# Mutations in a nanobody directed at XisI

A tyrosine is the only aromatic residue in a largely helical site on the bacterial protein XisI, where it sits among charged, polar and aliphatic neighbours. All structures and binding outcomes described here come from computation, and none from measurement.

Target sequence: MDSTNNQLNQYRAIIEQTLTDIANYIPQDNEAPHKTLFDRNADSYGVIEVGWDDYHRVHQFIIHVELINGKVWVQADNTDLNVTRELERAGIPKSAIVLGFHSPSVRPFTEYAIA

Starting nanobody: QVQLVETGGGLVQAGGSLRLSCATSGFTGSIFVMGWYRQAPGKERELVASIFSGGTTFYADSVKGRFTISRDNAKNTISLEMNSLKPDDTAVYYCNIYLLGSIGPDNWGQGTQVTVSS

Structure prediction before any mutation:
């Protein structure tokens, strides 16, 4: 349906813009900058930290968000920000957000979607 | 010290149009997203439309195709063009600005009344 496809495209745009703004906002080391990785075909969106801390390798997702069955799954948020809250502020309703970093047994005790 | 002043409300017949404006001042920090919200009597405040600092927009299902949010960076204003108005659009309309990573309660202005008569 055209209206459902438009909503999914809006969610994708919101996710991409939110993660881009966060990646630019978070203080970052020149040796381990934050980068975005967006794959619209898989609906997988991330902010990754890539580089070195002295001789220690830094390579990790600090945010990972997926669009699964019309819902926005926050799979990881390793920031001092609350990416879930920022997505809500940007217009994604609580009923469309799943806290993927919580087990299914915990999710019913939140205000967000179970799946 | 953020100040938000909503204007442009009024009484309009169903099918009519209004343009709301929000003058913004006093913000410090990285603007993340700006939005228009509305609250009808006996209902909770709801997001109507939002616009990111970079121009990406979002609309509630109830207003898609009828409302358009825009930003004028030179004038520090946010606008909501409302077309094909329905009695269900009757509400007090508020604007808001979110700074990225901000904590604490939202700052709301007095809003502007929109009344759509049948």
């Amino acid at each position: 349906m055209d209206s459902t496809n438009n909503q999914l495209n809006q969610y994708r745009a919101i996710i991409e813009q939110t993660l881009t703004d966060i990646a630019n906002y978070i203080p970052q080391d020149n040796e381990a900058p934050h980068k975005t990785l967006f794959d619209r075909n898989a609906d997988s969106y991330g902010v990754i930290e890539v580089g070195w801390d002295d001789y220690h390798r830094v390579h990790q997702f600090i945010i990972h968000v997926e669009l699964i069955n019309g819902k926005v799954w926050v799979q990881a948020d390793n920031t001092d920000l609350n990416v879930t809250r920022e997505l809500e502020r940007a217009g994604i309703p609580k009923s469309a957000i799943v806290l993927g970093f919580h087990s299914p047994s915990v999710r019913p005790f939140t205000e967000y979607a179970i799946a | 010290q953020v100040q938000l002043v909503e204007t442009g409300g009024g009484l309009v017949q169903a099918g009519g149009s209004l343009r709301l404006s929000c003058a913004t001042s006093g913000f410090t920090g990285s603007i993340f997203v700006m939005g228009w919200y509305r609250q009808a009597p006996g209902k909770e405040r709801e997001l109507v439309a939002s616009i990111f600092s970079g121009g990406t927009t979002f609309y509630a299902d109830s207003v898609k195709g009828r409302f358009t949010i825009s930003r004028d960076n030179a004038k520090n204003t946010i606008s909501l063009e409302m077309n094909s108005l329905k009695p269900d659009d009757t509400a007090v309309y508020y604007c808001n600005i979110y700074l990225l990573g901000s904590i604490g309660p939202d700052n709301w202005g007095q809003g502007t009344q929109v009344t759509v008569s049948s």

Numbering is sequential along each chain and follows no antibody scheme. Each candidate is built from, and compared with, the running best, which is initially the starting nanobody. Mutated residues always belong to the binder.

## Phe32→Lys + Phe58→Leu

Predicted binding is greatly reduced. In the starting design, Phe32 of CDR1 lies against the target's Thr18, Asp21, Glu86 and Ala90, while Phe58 of CDR2 covers target Gln10, Ile14 and Gly91. The candidate cannot be placed reliably, so any cost of removing these rings is an inference.

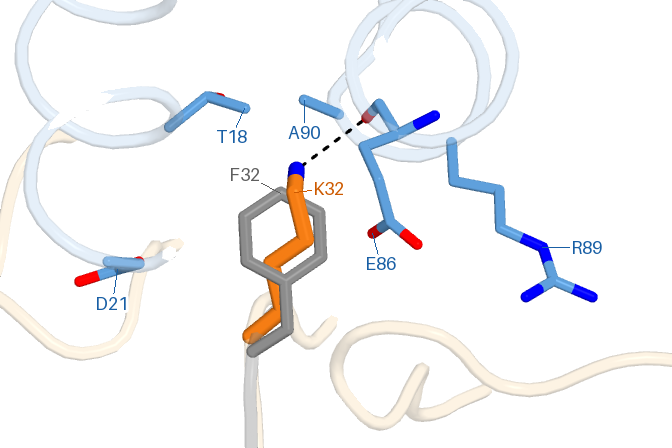
Phe32→Lys near target Thr18, Asp21, Glu86, Arg89 and Ala90, with the old side chain gray, the new one orange and target residues blue. Only one of the repeated predictions is pictured each time, with dashes for its possible hydrogen bonds; the discussion ignores those that don't recur across predictions.

## Phe52→Gln + Ile103→Pro

Predicted binding is greatly improved, and both mutations enter the running best. In CDR2, Gln52 keeps the ring's contacts with target Ile14, Gln17 and Ala90 and adds a hydrogen bond to Thr18. An amide plausibly suits this partly polar surface. CDR3 position 103 only grazes target Arg85 before and after, although proline may contribute by stiffening the loop.

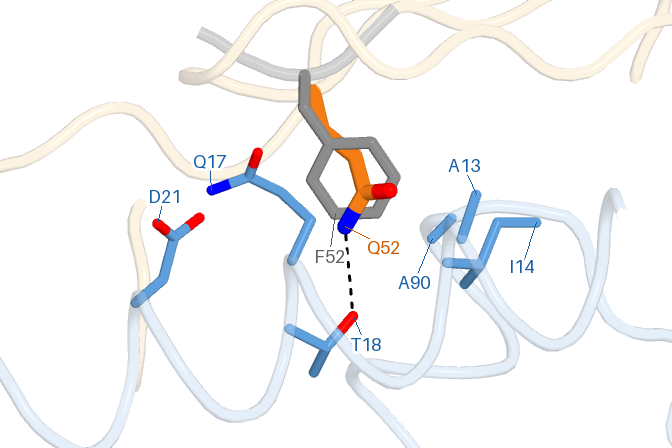
Phe52→Gln among target Ile14, Gln17, Thr18 and Ala90.

## Phe58→Trp + Gly101→Asn

Computed binding goes down sharply. Trp58 retains the phenylalanine's contacts and adds a hydrogen bond to the backbone of target Gly91. In CDR3, Asn101 touches target Tyr25 and Leu81 but lacks the glycine's backbone bond to Glu86, and binder Leu100 leaves target Asp21. A disturbed CDR3 may outweigh the new bond.

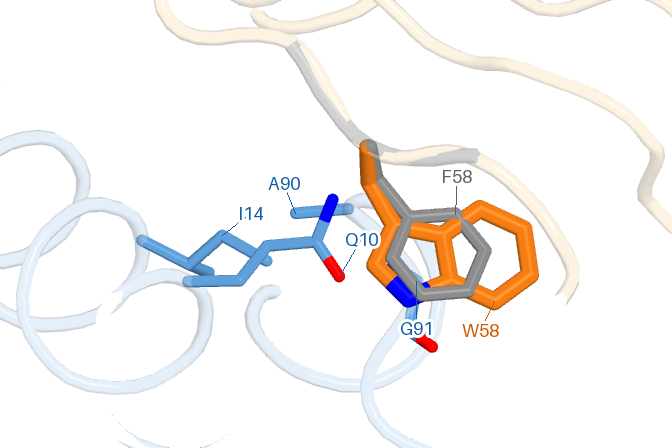
Phe58→Trp beside target Gln10, Ile14, Ala90 and Gly91.

## Leu100→Arg + Ser102→Asp

This CDR3 pair gives a better predicted binder and is carried forward. Arg100 keeps the leucine's contacts with target Asp21, Tyr25 and Glu86, exchanges Ile22 for Leu81, and forms a salt bridge with Glu86. Asp102 retains the backbone bond to target Arg85 but not that to Arg89. Charge complementarity is a likely explanation, since Arg100 faces acidic residues and Asp102 lies near basic ones.

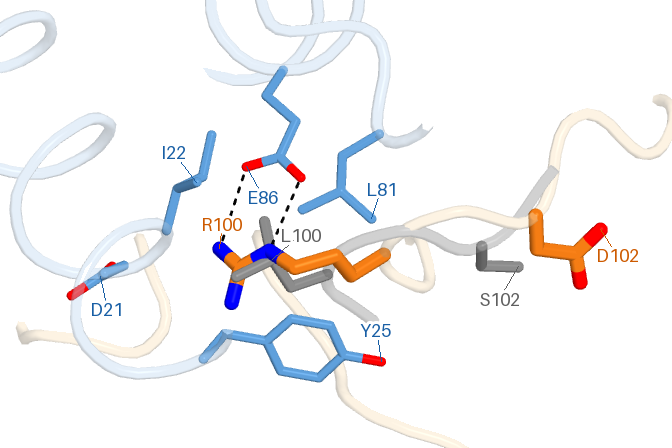
Leu100→Arg + Ser102→Asp, with target Asp21, Ile22, Tyr25, Leu81 and Glu86.

## Gly54→Ser + Arg100→Lys

The candidate is a much poorer predicted binder, with no dependable placement. In the running best, Gly54 of CDR2 bonds through its backbone to target Asp21. Serine may restrict that backbone, or lysine, despite its charge, may substitute badly for arginine's flat guanidinium group.

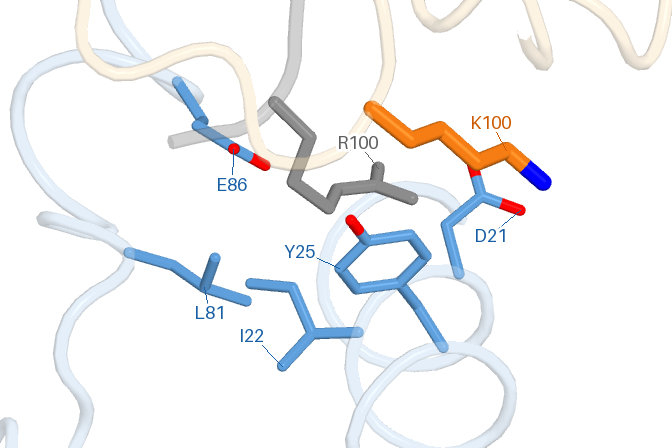
Arg100→Lys near target Asp21, Tyr25, Leu81 and Glu86.

## Gln52→Leu + Arg100→Leu

Predicted binding is reduced. Leu52 touches target Gln17 and Ala90 but loses Ile14 and the hydrogen bond to Thr18. Leu100 regains target Ile22 while giving up Leu81 and the Glu86 salt bridge. Hydrophobic contact apparently does not make up for these polar interactions.

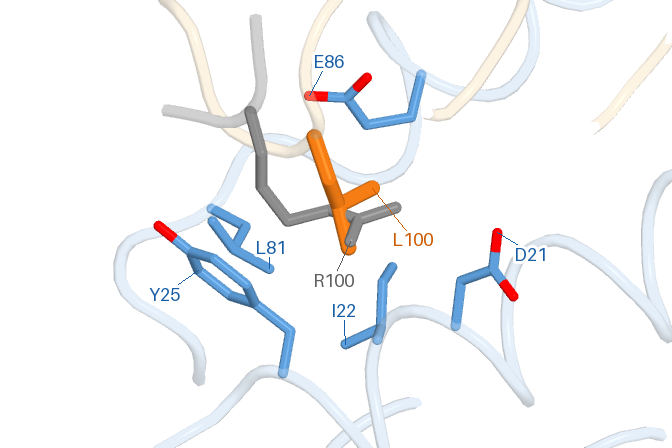
Arg100→Leu near target Asp21, Ile22, Tyr25 and Glu86.

## Phe32→Ile + Asp102→Asn

Computed binding goes down. Phe32 spans target Arg85, Glu86 and Arg89 in the running best, whereas the smaller isoleucine only brushes Glu86. Neutral Asn102 loses the backbone bond to Arg85 and makes no lasting contact. Either change could loosen the hold on this helix.

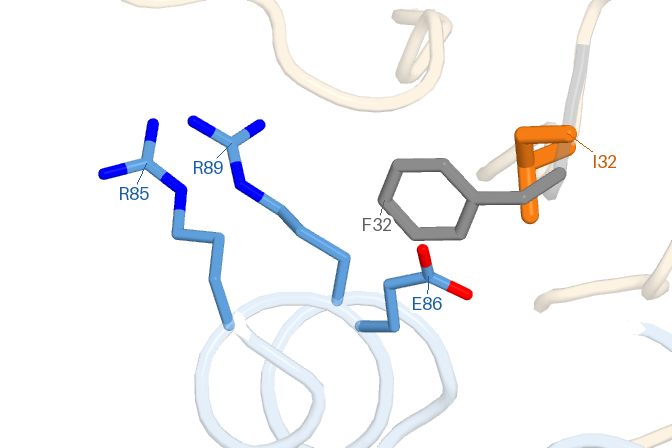
Phe32→Ile beside target Arg85, Glu86 and Arg89.

## Thr56→Leu + Leu99→Trp

Predicted binding is strongly reduced. In CDR2, Leu56 adds target Ile14 to the threonine's contacts with Ala13 and Gln17, but has no hydroxyl to bond with Gln17. In CDR3, Trp99 loses the leucine's backbone bond to target Arg85, perhaps because its bulk shifts the loop.

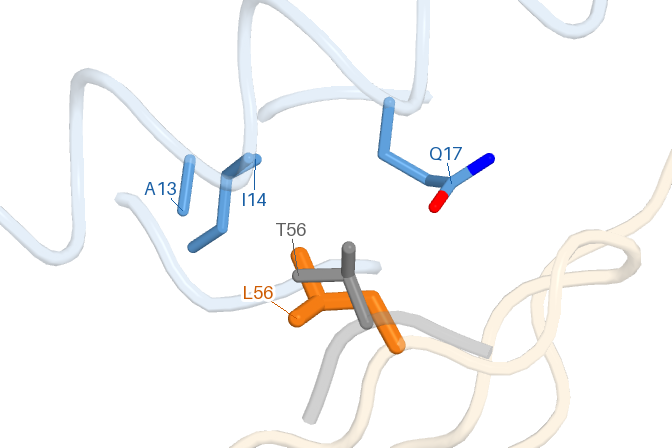
Thr56→Leu beside target Ala13, Ile14 and Gln17.

## Phe32→His + Ser50→Gly

Computed binding falls steeply, and the complex is too uncertain to assign contacts. Histidine puts a smaller, more polar ring where Phe32 meets the target's Arg85–Arg89 stretch. Glycine removes the CDR2 hydroxyl that bonds to the backbone of target Ala90.

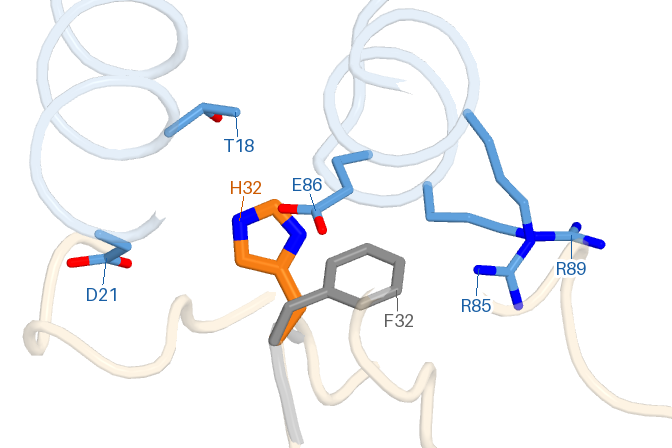
Phe32→His laid onto the earlier design's pose, with target Arg85, Glu86 and Arg89.

## Gly54→Asp + Asp102→Phe

This is a far poorer predicted binder, again without a reliable placement. Asp54 would bring negative charge near target Asp21, and Phe102 replaces an acid near target Arg85 with a bulky ring. Either could be responsible.

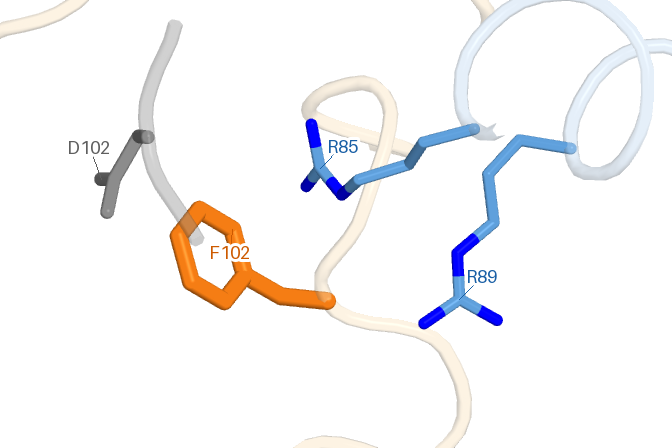
Asp102→Phe laid onto the earlier design's pose, with target Arg85 and Arg89.

## Thr56→Val + Arg100→Gln

Predicted binding is reduced. Valine matches threonine's shape and gains target Ile14, but loses the hydrogen bond to Gln17. Gln100 stays against target Tyr25, loses Asp21 and Leu81, and offers Glu86 only a neutral hydrogen bond, probably a weaker substitute for the salt bridge.

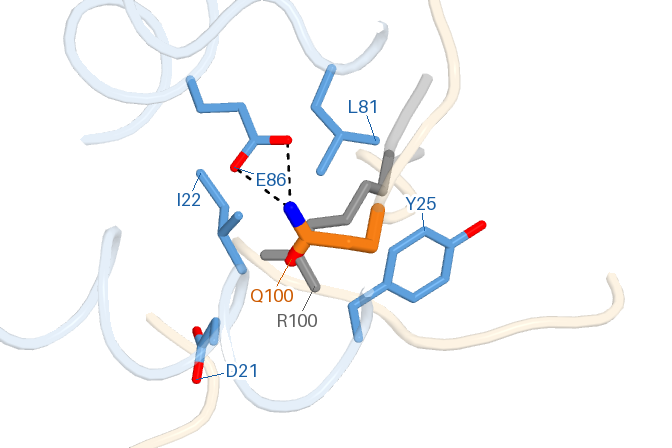
Arg100→Gln near target Asp21, Tyr25, Leu81 and Glu86.

## Ser30→Asn + Asp106→Tyr

Predicted binding is essentially unchanged, and the running best stands. CDR1 position 30 touches target Tyr25 with either side chain. In CDR3, Tyr106 gives up the aspartate's salt bridge with target Arg89 and only skims Arg85. That bridge seems dispensable, unless Asn30 compensates for it.

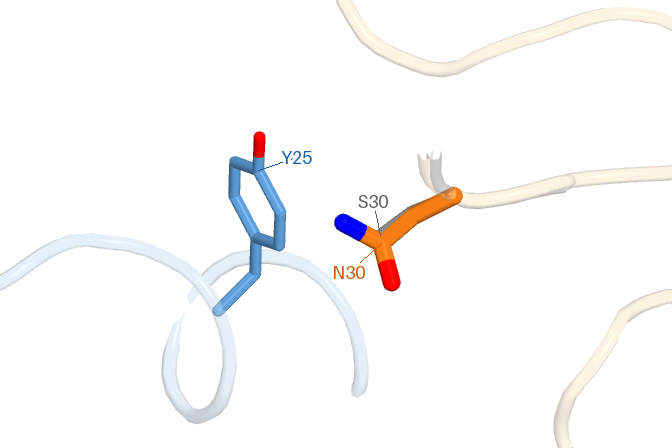
Ser30→Asn beside target Tyr25.

## Phe32→Lys + Arg100→Phe

Computed binding goes down substantially. Lys32 forms its own salt bridge with target Glu86, but lies close to the like-charged Arg89 and lacks the ring's broad contact. Phe100 touches target Asp21 and Tyr25 while losing Leu81 and Glu86. Ring and positive charge thus appear not to be interchangeable between these positions.

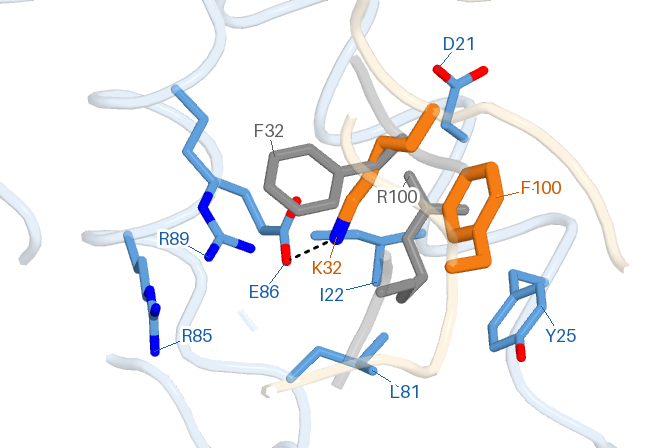
Phe32→Lys + Arg100→Phe, with target Asp21, Tyr25, Arg85, Glu86 and Arg89.

## Val33→Ile + Ser50→Gly

Predicted binding is greatly reduced, and no trustworthy complex emerges. Val33 of CDR1 rests against target Arg89 and Ala90, where isoleucine may be too large. Loss of the Ser50 bond to the Ala90 backbone is also a possible cause.

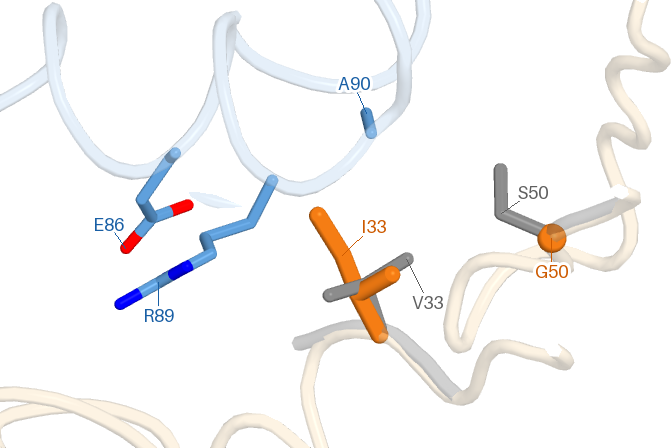
Val33→Ile + Ser50→Gly laid onto the earlier design's pose, with target Glu86, Arg89 and Ala90.

## Gln52→Phe + Gly54→Asp

The result is a much poorer predicted binder. Phe52 loses target Ile14 and the Thr18 bond. Asp54 bonds to target Gln17 but sits near the like-charged Asp21, and the binder's Ser53 and Gly54 bonds to Asp21 are both gone. Repulsion plausibly helps to break up this CDR2 network.

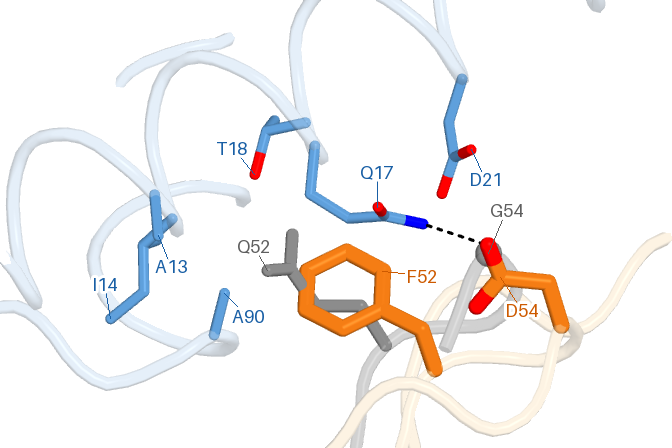
Gln52→Phe + Gly54→Asp among target Ile14, Gln17, Thr18, Asp21 and Ala90.

## Gly54→Lys + Arg100→His

Computed binding goes down. Lys54 lies against target Gln17 without pairing with Asp21, and the glycine's backbone bond is lost. His100 keeps the arginine's neighbours and adds target Ile22, but meets Glu86 with a hydrogen bond in place of a salt bridge. New CDR3 backbone bonds to target Arg85, Glu86 and Arg89 apparently do not offset these losses.

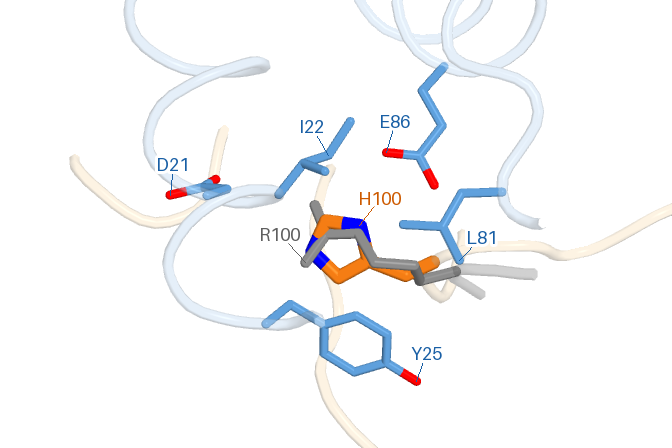
Arg100→His among target Asp21, Ile22, Tyr25, Leu81 and Glu86.

## Val33→Arg + Arg100→Ser

Predicted binding is sharply reduced, with the nanobody's position left uncertain. Arg33 would put bulk and positive charge beside target Arg89, while serine is probably too short to span Tyr25, Leu81 and Glu86 as Arg100 does.

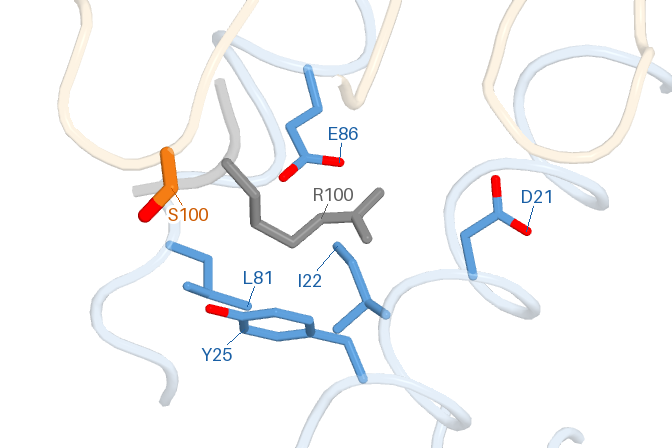
Arg100→Ser laid onto the earlier design's pose, with target Asp21, Tyr25, Leu81 and Glu86.

## Leu99→Tyr + Asp102→Ala

Computed binding drops markedly. Both positions lose their backbone bonds to target Arg85 and keep no stable contact, and binder Arg100 no longer rests against target Asp21 or Glu86. The side chains at 99 and 102 may therefore matter by shaping CDR3.

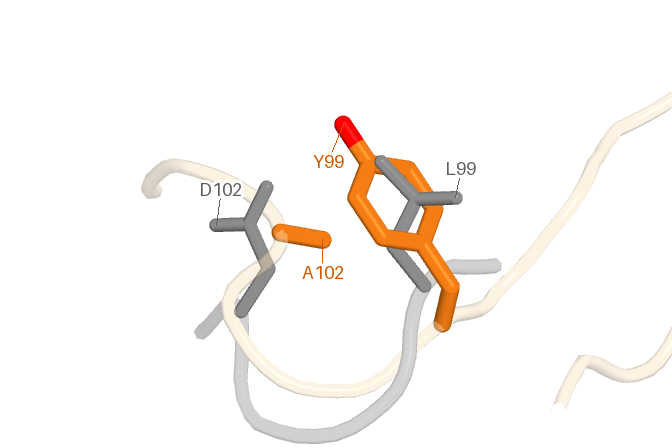
Leu99→Tyr + Asp102→Ala, with no target residue close enough to be drawn.

## The overall best and what the site favors

The overall best carries Phe52→Gln + Leu100→Arg + Ser102→Asp + Ile103→Pro. It is a far better predicted binder than the starting nanobody, and its interface is modelled with confidence.

Final nanobody: QVQLVETGGGLVQAGGSLRLSCATSGFTGSIFVMGWYRQAPGKERELVASIQSGGTTFYADSVKGRFTISRDNAKNTISLEMNSLKPDDTAVYYCNIYLRGDPGPDNWGQGTQVTVSS

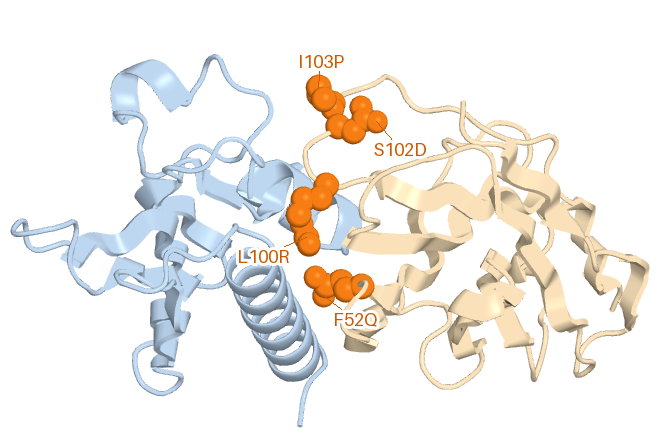
The final complex, with the target pale blue, the binder pale orange and side chains that differ from the start as orange spheres.

Because mutations come in pairs, preferences at single positions are inferences. In CDR3, the predictions favor arginine at 100, lying against target Tyr25 and Leu81 and pairing with Glu86. They also favor Leu99 and Asp102, whose backbones bond to target Arg85; Pro103 may support the loop.

In CDR2, they favor polar partners for the target's helix: Gln52 for Thr18, Ser53 and the Gly54 backbone for Asp21, and Thr56 for Gln17. The Ser50 hydroxyl holds the backbone of target Ala90. Nonpolar contact comes from Phe58 over target Ile14 and Gly91, Phe32 along Arg85, Glu86 and Arg89, and the compact Val33 against Arg89 and Ala90. Binder positions 30 and 106 appear more tolerant.

The predictions disfavor hydrophobic replacements at 52 and 56, large rings at 99, and the side chains tried at 54. They also argue against giving up Arg100, and against placing an acid beside target Asp21 or a base at 32 or 33 beside target Arg89.